Biochemist: The target is a phage protein with this sequence: MASTHKQDKRAARAKTKAKQNRVKRAAPEVELDPNDQRIDFESVDLTDLFKLMRDAEAISQQAMCKAFLSHPLLVLVFEQEGEEGAMDFILAALMEYREWSAGADETQALAWIESAEFQTDYVAASDEIAADNA

The starting binder is this nanobody: ELQLVESGGGLVQAGGSLTVSCAASGRTLSNLNMGWSRQAPGKERELVAVIDDDGNTLYADTVKGRFTISRDNAKNTLYLQMNSLKPEDTAMYYCAAFPQNYLREIYWGQGTQVTVSG

Computed backbone of the complex, before any changes:
């Protein structure tokens, strides 16, 4: 696990910036499959999730990340999109959380997510969840 | 094997109320996350609500304040109380159960139809 943290951080950062650019464009047209049971998560009210995250953040930033990543909404997002595919949702939700909790603008929220401190705590929280589920 | 069976769907007039239920068999729900999703004709399936094993809830923007998810672990049943129903709530409603492990399979029921007229 330790040997992949630097690669995970670099990949997450590069992917975040690529996804941000893609989100600012019009979404590509997606043909609807009538048998497709995939769920749209973008219209979910995140306020109750943010309250849980804020309460956990009073303990530590790592605890906040754990509360976020282990939340049932995130479990559904990960199952549907996979780890790589969930990154757009994760980025948007974390930016919105920082705006909600700290009054950050978009630039400040992104800088917070990309910080070494946040990335360390995020990875540690993810490792905790994996260990708890082992 | 966990099986989920929804019930309680039907035809209701706009402004009315309805409760749909999800009965689980084959496994207790007490340590599972649960939720409701819905799909209207011609639309993407959307999340309606989730509830964790501690009772913390989260709702879609469009239903918050009108819908209440709850669970009764003694009866092994999940509920969705729907108030102030609108024609836009017309959909097939699906129950879900899933472990806390985000790399595990989600169990879905067959769905129950809710139709709101008016």
């Amino acid at each position: 696990m330790a040997s992949t943290h630097k690669q995970d951080k670099r990949a997450a950062r590069a992917k975040t910036k690529a996804k941000q650019n893609r989100v600012k464009r019009a979404a590509p047209e997606v043909e609807l499959d009538p048998n497709d049971q995939r769920i749209d998560f973008e219209s979910v009210d995140l306020t109750d999730l943010f309250k849980l995250m804020r309460d956990a953040e009073a303990i530590s930033q790592q605890a906040m990340c754990k509360a976020f990543l282990s939340h049932p909404l995130l479990v559904l997002v990960f199952e549907q999109e996979g780890e790589e595919g969930a990154m757009d949702f994760i980025l948007a939700a974390l930016m919105e959380y920082r705006e909600w909790s700290a009054g950050a603008d978009e630039t400040q929220a992104l800088a917070w997510i990309e910080s070494a401190e946040f990335q360390t705590d995020y990875v540690a929280a993810s490792d905790e969840i994996a260990a708890d589920n082992a | 094997e966990l099986q989920l069976v929804e019930s309680g769907g039907g035809l209701v007039q706009a402004g009315g109320s309805l409760t749909v239920s999800c009965a689980a068999s084959g496994r207790t729900l007490s340590n599972l996350n649960m939720g409701w999703s819905r799909q209207a004709p011609g639309k993407e399936r959307e999340l309606v609500a989730v509830i964790d094993d501690d009772g913390n809830t989260l709702y879609a923007d469009t239903v918050k304040g009108r819908f209440t998810i709850s669970r009764d672990n003694a009866k092994n049943t999940l509920y969705l109380q729907m108030n102030s129903l609108k024609p836009e709530d017309t959909a097939m409603y699906y129950c879900a159960a899933f472990p806390q492990n985000y790399l595990r399979e989600i169990y879905w029921g067959q769905g129950t139809q809710v139709t709101v007229s008016g």

Where do they meet?

Structural biologist: The nanobody's framework and CDR2 lie along the target loop around Asp40 and Asp45, while CDR3 covers a helical patch containing target Pro72, Val75, Leu76 and Glu79. Numbering runs sequentially along each chain, not by an antibody scheme. Structures and binding effects here are model predictions, so experiments might disagree.

Biochemist: How does p.Phe98Tyr/p.Leu103Lys/p.Arg104Leu/p.Glu105Gln compare with the start, our working design?

Structural biologist: In CDR3, Phe98 rests on target Pro72, Val75 and Leu76, while the other three graze target Glu79. This candidate is expected to be a much weaker binder. No reliable pose emerges to show why.

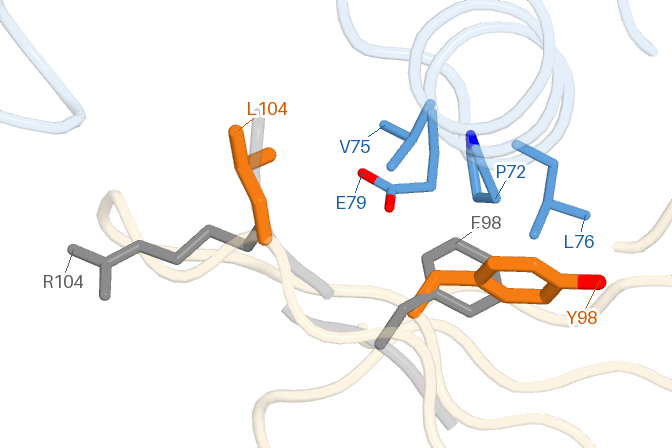
Edits p.Phe98Tyr/p.Arg104Leu are overlaid on the earlier pose, with old side chains gray, new ones orange, and target Pro72, Val75, Leu76 and Glu79 blue. The close-ups each come from a single predicted structure, whose polar contacts are dashed; the text goes by what most predictions agree on, which may be fewer bonds.

Biochemist: And p.Phe98Tyr alone, on that same hydrophobic patch?

Structural biologist: It is predicted to be strongly deleterious. The pose is uncertain, but the nonpolar patch may accommodate a hydroxyl at the ring's tip poorly.

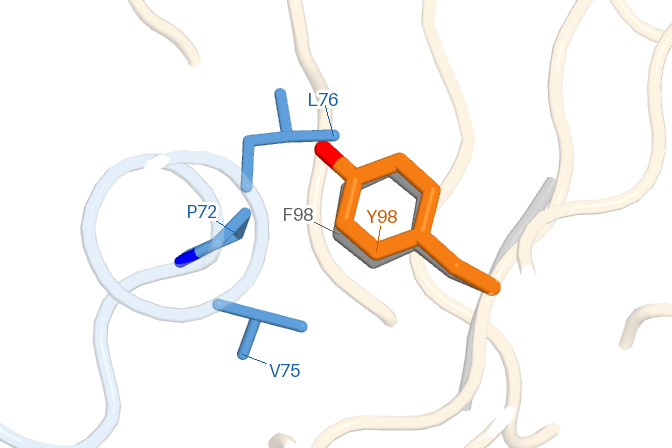
Edit p.Phe98Tyr is shown with target Pro72, Val75 and Leu76.

Biochemist: What about p.Leu58Val/p.Tyr59His/p.Asn101Ser/p.Tyr102Leu?

Structural biologist: In CDR2, Leu58 contacts target Val44, His71 and Leu73, and Tyr59 pairs backbones with target Asp45. In CDR3, Asn101 meets target Asn133, and Tyr102 covers target Val75 and Phe78. The set is predicted to destabilize the complex greatly. Smaller side chains may sacrifice packing, though there is no dependable pose to check.

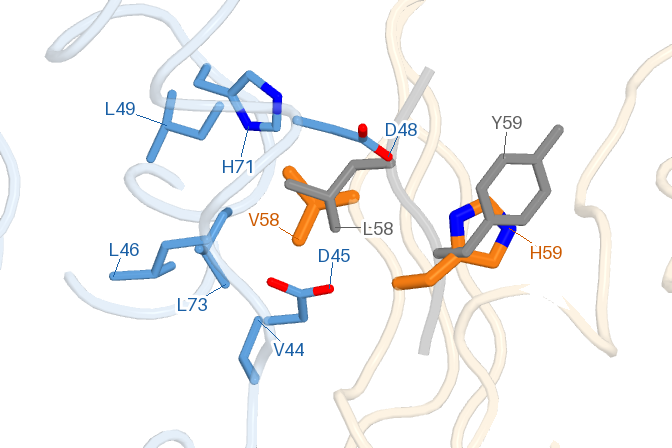
Edits p.Leu58Val/p.Tyr59His appear with target Val44, Asp45, His71 and Leu73.

Biochemist: And p.Asn56Leu/p.Leu58Asn/p.Phe98Met/p.Tyr102Trp?

Structural biologist: Binder Asn56 touches target Leu52, and the others make the packing contacts just described. Much weaker binding is expected, with the geometry unresolved. A polar Asn58 may suit its largely hydrophobic surroundings poorly, but its effect isn't isolated.

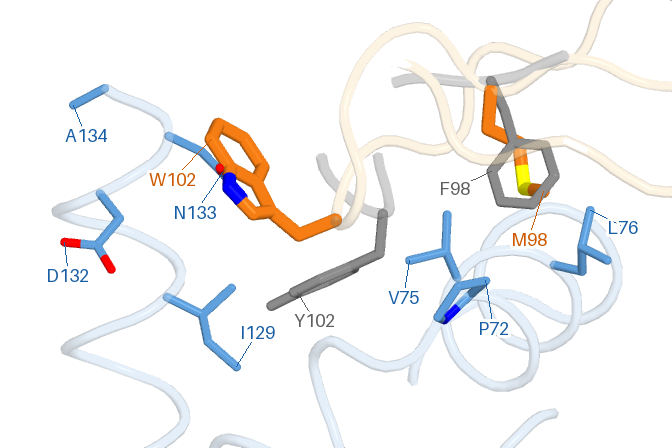
Edits p.Phe98Met/p.Tyr102Trp are overlaid on the earlier pose near target Pro72, Val75, Leu76 and Asn133.

Biochemist: What does p.Asp52Glu/p.Phe98Met do?

Structural biologist: Both original residues lean on target Pro72. The pair is predicted to be highly deleterious. Without a trustworthy pose, losing the aromatic ring is only one possible cause.

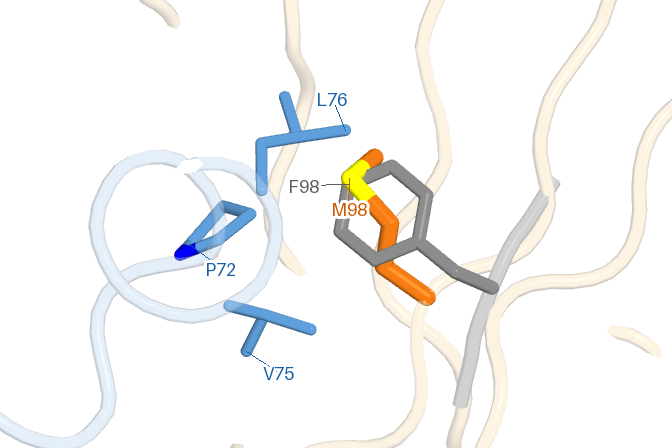
Edit p.Phe98Met appears beside target Pro72, Val75 and Leu76.

Biochemist: And p.Phe98Gln/p.Glu105Gln?

Structural biologist: Binder Phe98 covers the hydrophobic patch, whereas Glu105 only brushes target Glu79. The candidate is expected to be a far weaker binder. Its placement is unclear, but a polar amide plausibly makes a poor substitute for the ring.

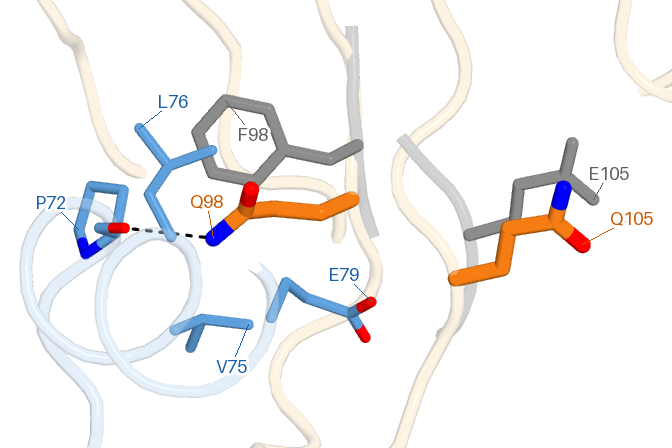
Edits p.Phe98Gln/p.Glu105Gln are shown with target Pro72, Val75, Leu76 and Glu79.

Biochemist: How about p.Val50Trp/p.Leu58Met/p.Asn101His/p.Ile106Met?

Structural biologist: Binder Val50 sits on target Pro72, and Ile106 on target Leu76 and Glu79; Leu58 and Asn101 sit as before. These edits are predicted to destabilize the complex severely. Tryptophan might crowd the proline, though no convincing pose supports that guess.

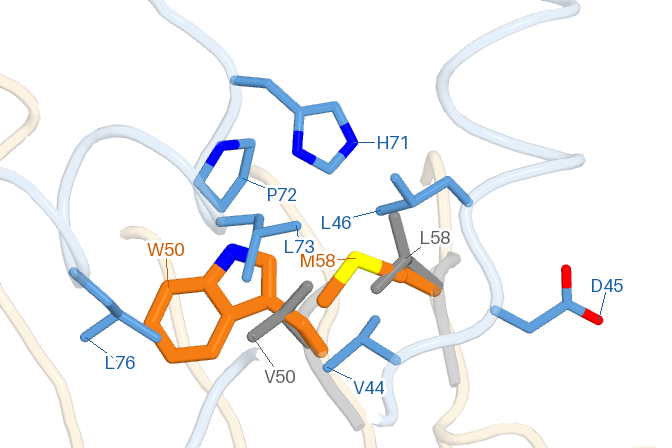
Edits p.Val50Trp/p.Leu58Met are overlaid on the earlier pose near target Val44, His71, Pro72 and Leu73.

Biochemist: What about p.Gln100Lys?

Structural biologist: Gln100, in CDR3, hardly reaches target Val75. The edit is predicted to be beneficial and enters the working design. Lysine only skims target Ser70 and Val75, so contacts don't explain the gain. Its positive charge may complement this acidic target.

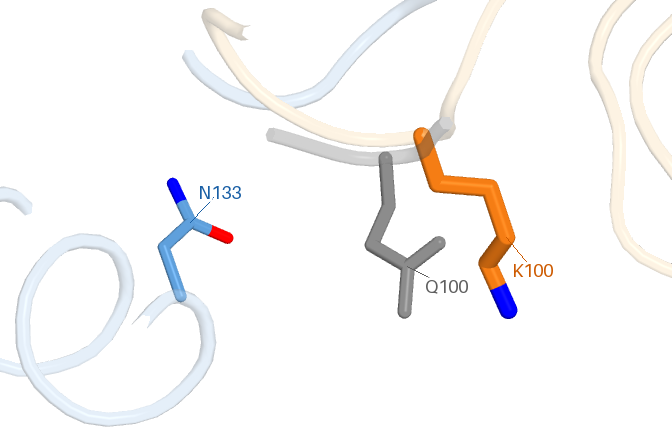
Edit p.Gln100Lys is shown with target Asn133.

Biochemist: And p.Phe98Trp/p.Glu105Gly?

Structural biologist: This replaces the ring on the hydrophobic patch and the acid beside target Glu79. The pair is predicted to stabilize the complex, and both edits carry forward. Trp98 keeps the packing and hydrogen-bonds to the backbone of target Pro72, while the Gly105 backbone bonds to target Glu79. Binder Leu58 also gains target Leu46 and Asp48, and Asn101 bonds to the backbone of target Asn133. The indole's donor could help, as could removing a negative charge; their contributions aren't separated.

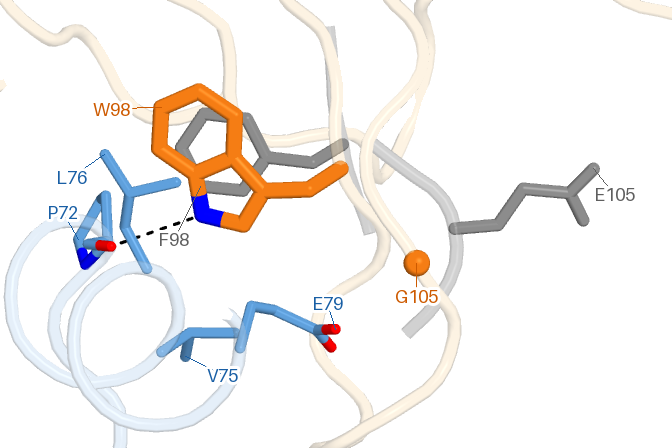
Edits p.Phe98Trp/p.Glu105Gly appear with target Pro72, Val75, Leu76 and Glu79.

Biochemist: What does p.Asp52Trp/p.Tyr102Met do?

Structural biologist: Binder Asp52 touches target Pro72. Tyr102 covers target Val75 and Phe78 and now hydrogen-bonds to the backbone of target Leu69. This is expected to be a much weaker binder than the working design. Added bulk at 52 could contribute, but the pose is too uncertain to tell.

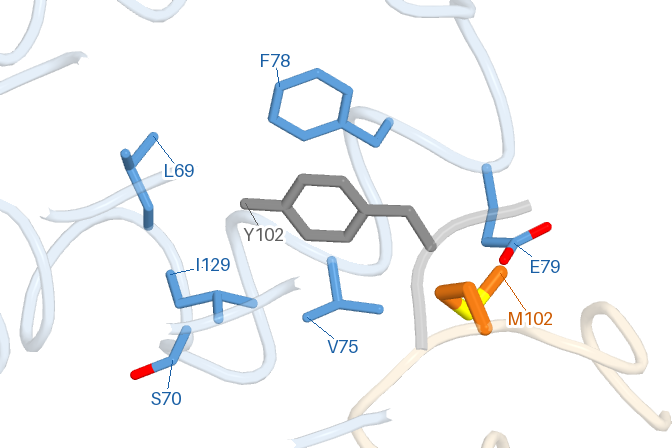
Edit p.Tyr102Met is overlaid on the earlier pose near target Leu69, Val75 and Phe78.

Biochemist: And p.Ile51Trp/p.Thr57Val/p.Pro99Lys/p.Asn101Ser?

Structural biologist: The first three lightly touch target Pro72, Asp48 and Val75, respectively, and Asn101 bonds to target Asn133. The combination is predicted to be strongly deleterious. No clear pose results; altered loop shapes are one possible reason.

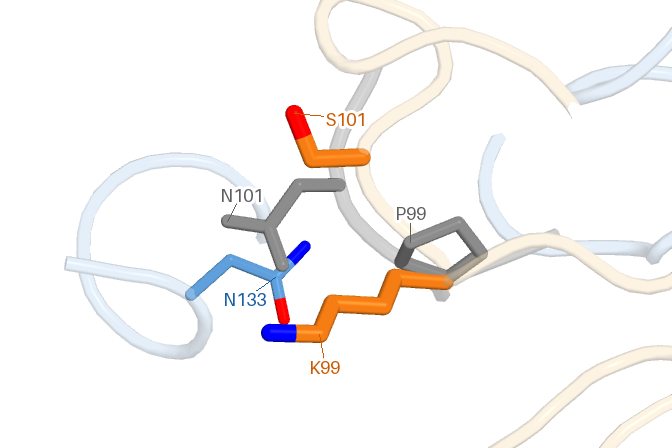
Edits p.Pro99Lys/p.Asn101Ser are overlaid on the earlier pose near target Asn133.

Biochemist: How does p.Asn33Met/p.Tyr59Lys fare?

Structural biologist: Asn33, in CDR1, contacts target Pro72, and Tyr59 pairs backbones with target Asp45. The edits are predicted to destabilize the complex greatly. Met33 adds target Val75 and Lys59 keeps the backbone bond, while binder Leu47 loses target Leu76. Those changes don't readily explain so large a drop.

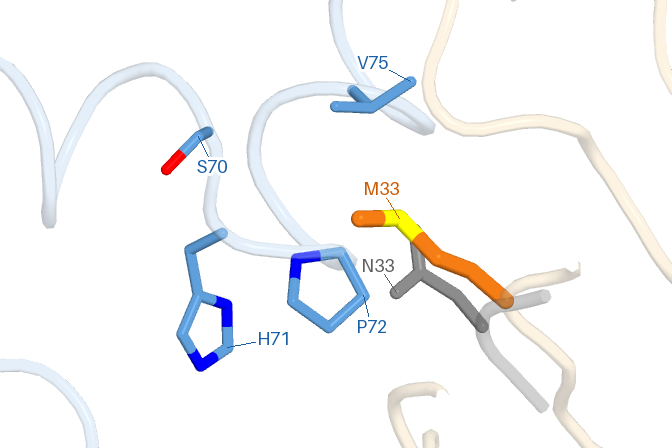
Edit p.Asn33Met appears with target Ser70, His71, Pro72 and Val75.

Biochemist: And p.Asn33Asp/p.Leu58Ile/p.Pro99Asp/p.Leu103Thr?

Structural biologist: Binder Asn33 meets target Pro72, Leu58 nestles between the target's loop and helices, Pro99 grazes target Val75, and the Leu103 backbone bonds to target Glu79. A weaker binder is expected. Ile58 gains target Asp45 but loses Asp48, Leu49 and Leu73. Binder residues 101 to 104 lose their earlier hydrogen bonds, although Tyr102 picks up target Glu79 and Glu83. Poorer packing, lost bonds and extra negative charge could each contribute.

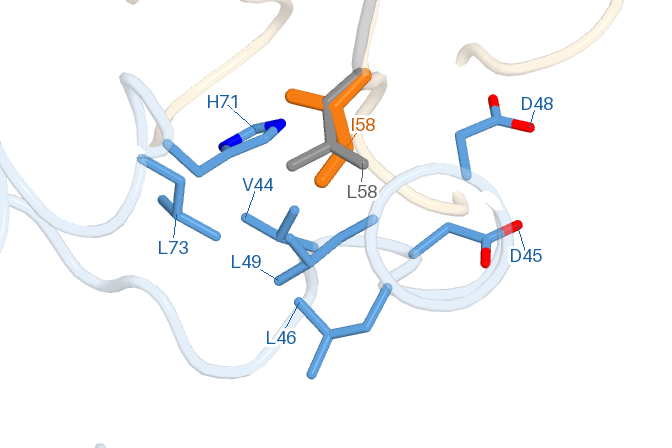
Edit p.Leu58Ile is shown with target Val44, Asp48, Leu49, His71 and Leu73.

Biochemist: What about p.Asp52Tyr/p.Asn101Arg?

Structural biologist: The original residues contact target Pro72 and Asn133, respectively. The pair is predicted to be highly deleterious. Either larger side chain might fit poorly, but no reliable pose shows this.

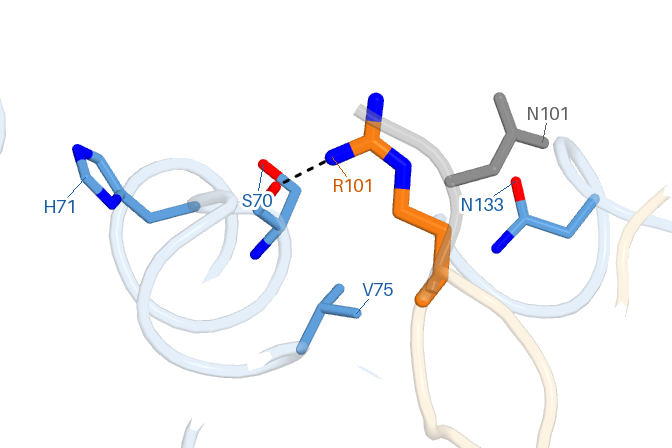
Edit p.Asn101Arg appears with target Ser70, His71, Val75 and Asn133.

Biochemist: And p.Asn33Tyr/p.Tyr102Pro/p.Leu103Arg/p.Arg104Ser?

Structural biologist: Binder Asn33 touches target Pro72, Tyr102 engages target Leu69, Val75 and Phe78, and the backbones at 103 and 104 bond to target Glu79. This candidate is expected to be a stronger binder and becomes the working design. Tyr33 covers target Pro72 and Val75 and hydrogen-bonds to the backbone of target Ser70. Arg103 and Ser104 retain their backbone bonds, while Pro102 makes only glancing contacts and binder Asn101 loses its hydrogen bond. The gains at 33 may outweigh those losses, though this candidate alone can't establish that.

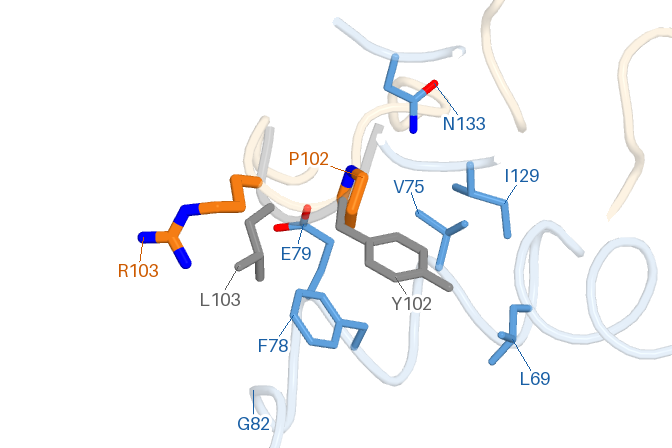
Edits p.Tyr102Pro/p.Leu103Arg are shown with target Leu69, Val75, Phe78 and Glu79.

Biochemist: What does p.Tyr33Gln do, replacing that ring against target Ser70, Pro72 and Val75?

Structural biologist: It is predicted to destabilize the complex, so Tyr33 stays. Glutamine keeps only target Pro72, although binder Arg45 gains packing against target Ile39. This suggests that tyrosine's broader packing and hydrogen bond matter.

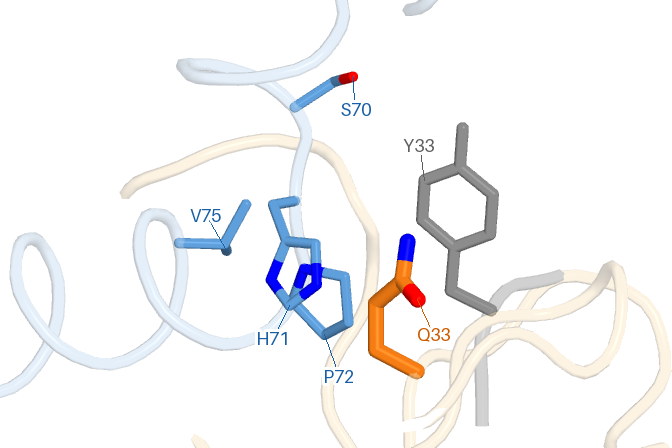
Edit p.Tyr33Gln appears with target Ser70, His71, Pro72 and Val75.

Biochemist: Which design ranks highest overall?

Structural biologist: The one carrying p.Asn33Tyr/p.Phe98Trp/p.Gln100Lys/p.Tyr102Pro/p.Leu103Arg/p.Arg104Ser/p.Glu105Gly, which is expected to be a far stronger binder than the start: ELQLVESGGGLVQAGGSLTVSCAASGRTLSNLYMGWSRQAPGKERELVAVIDDDGNTLYADTVKGRFTISRDNAKNTLYLQMNSLKPEDTAMYYCAAWPKNPRSGIYWGQGTQVTVSG

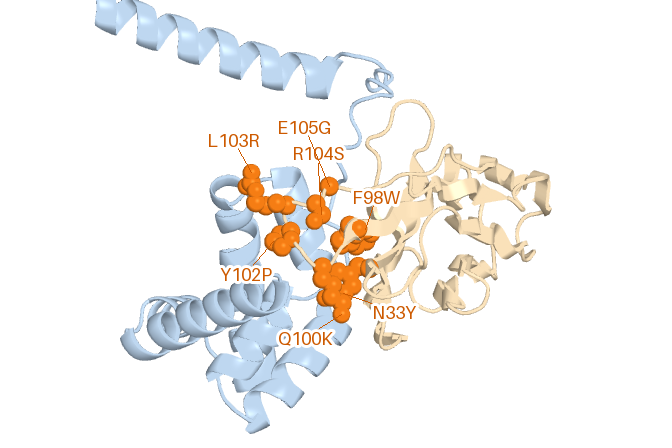
The final complex shows the target in pale blue and the binder in pale orange, with side chains that differ from the start as orange spheres.

Biochemist: So what does this target want from a binder?

Structural biologist: The predictions favor aromatic side chains that cover target Pro72 and Val75 while hydrogen-bonding to nearby backbone: tryptophan at binder position 98 and tyrosine at 33. They also favor lysine at 100, and a CDR3 backbone that engages target Glu79 from 103 to 105. Along the target's loop, the favored design keeps hydrophobic Leu47 and Leu58, backbone pairing through binder positions 45, 47, 59 and 61, and salt bridges from binder Lys64 to target Asp45 and Asp48.

The clearest thing to avoid is tyrosine at binder position 98. The predictions also disfavor methionine or glutamine there, larger residues at 50 or 52, replacements for Leu58 or Asn101, and added acids, though those warnings rest on combined edits.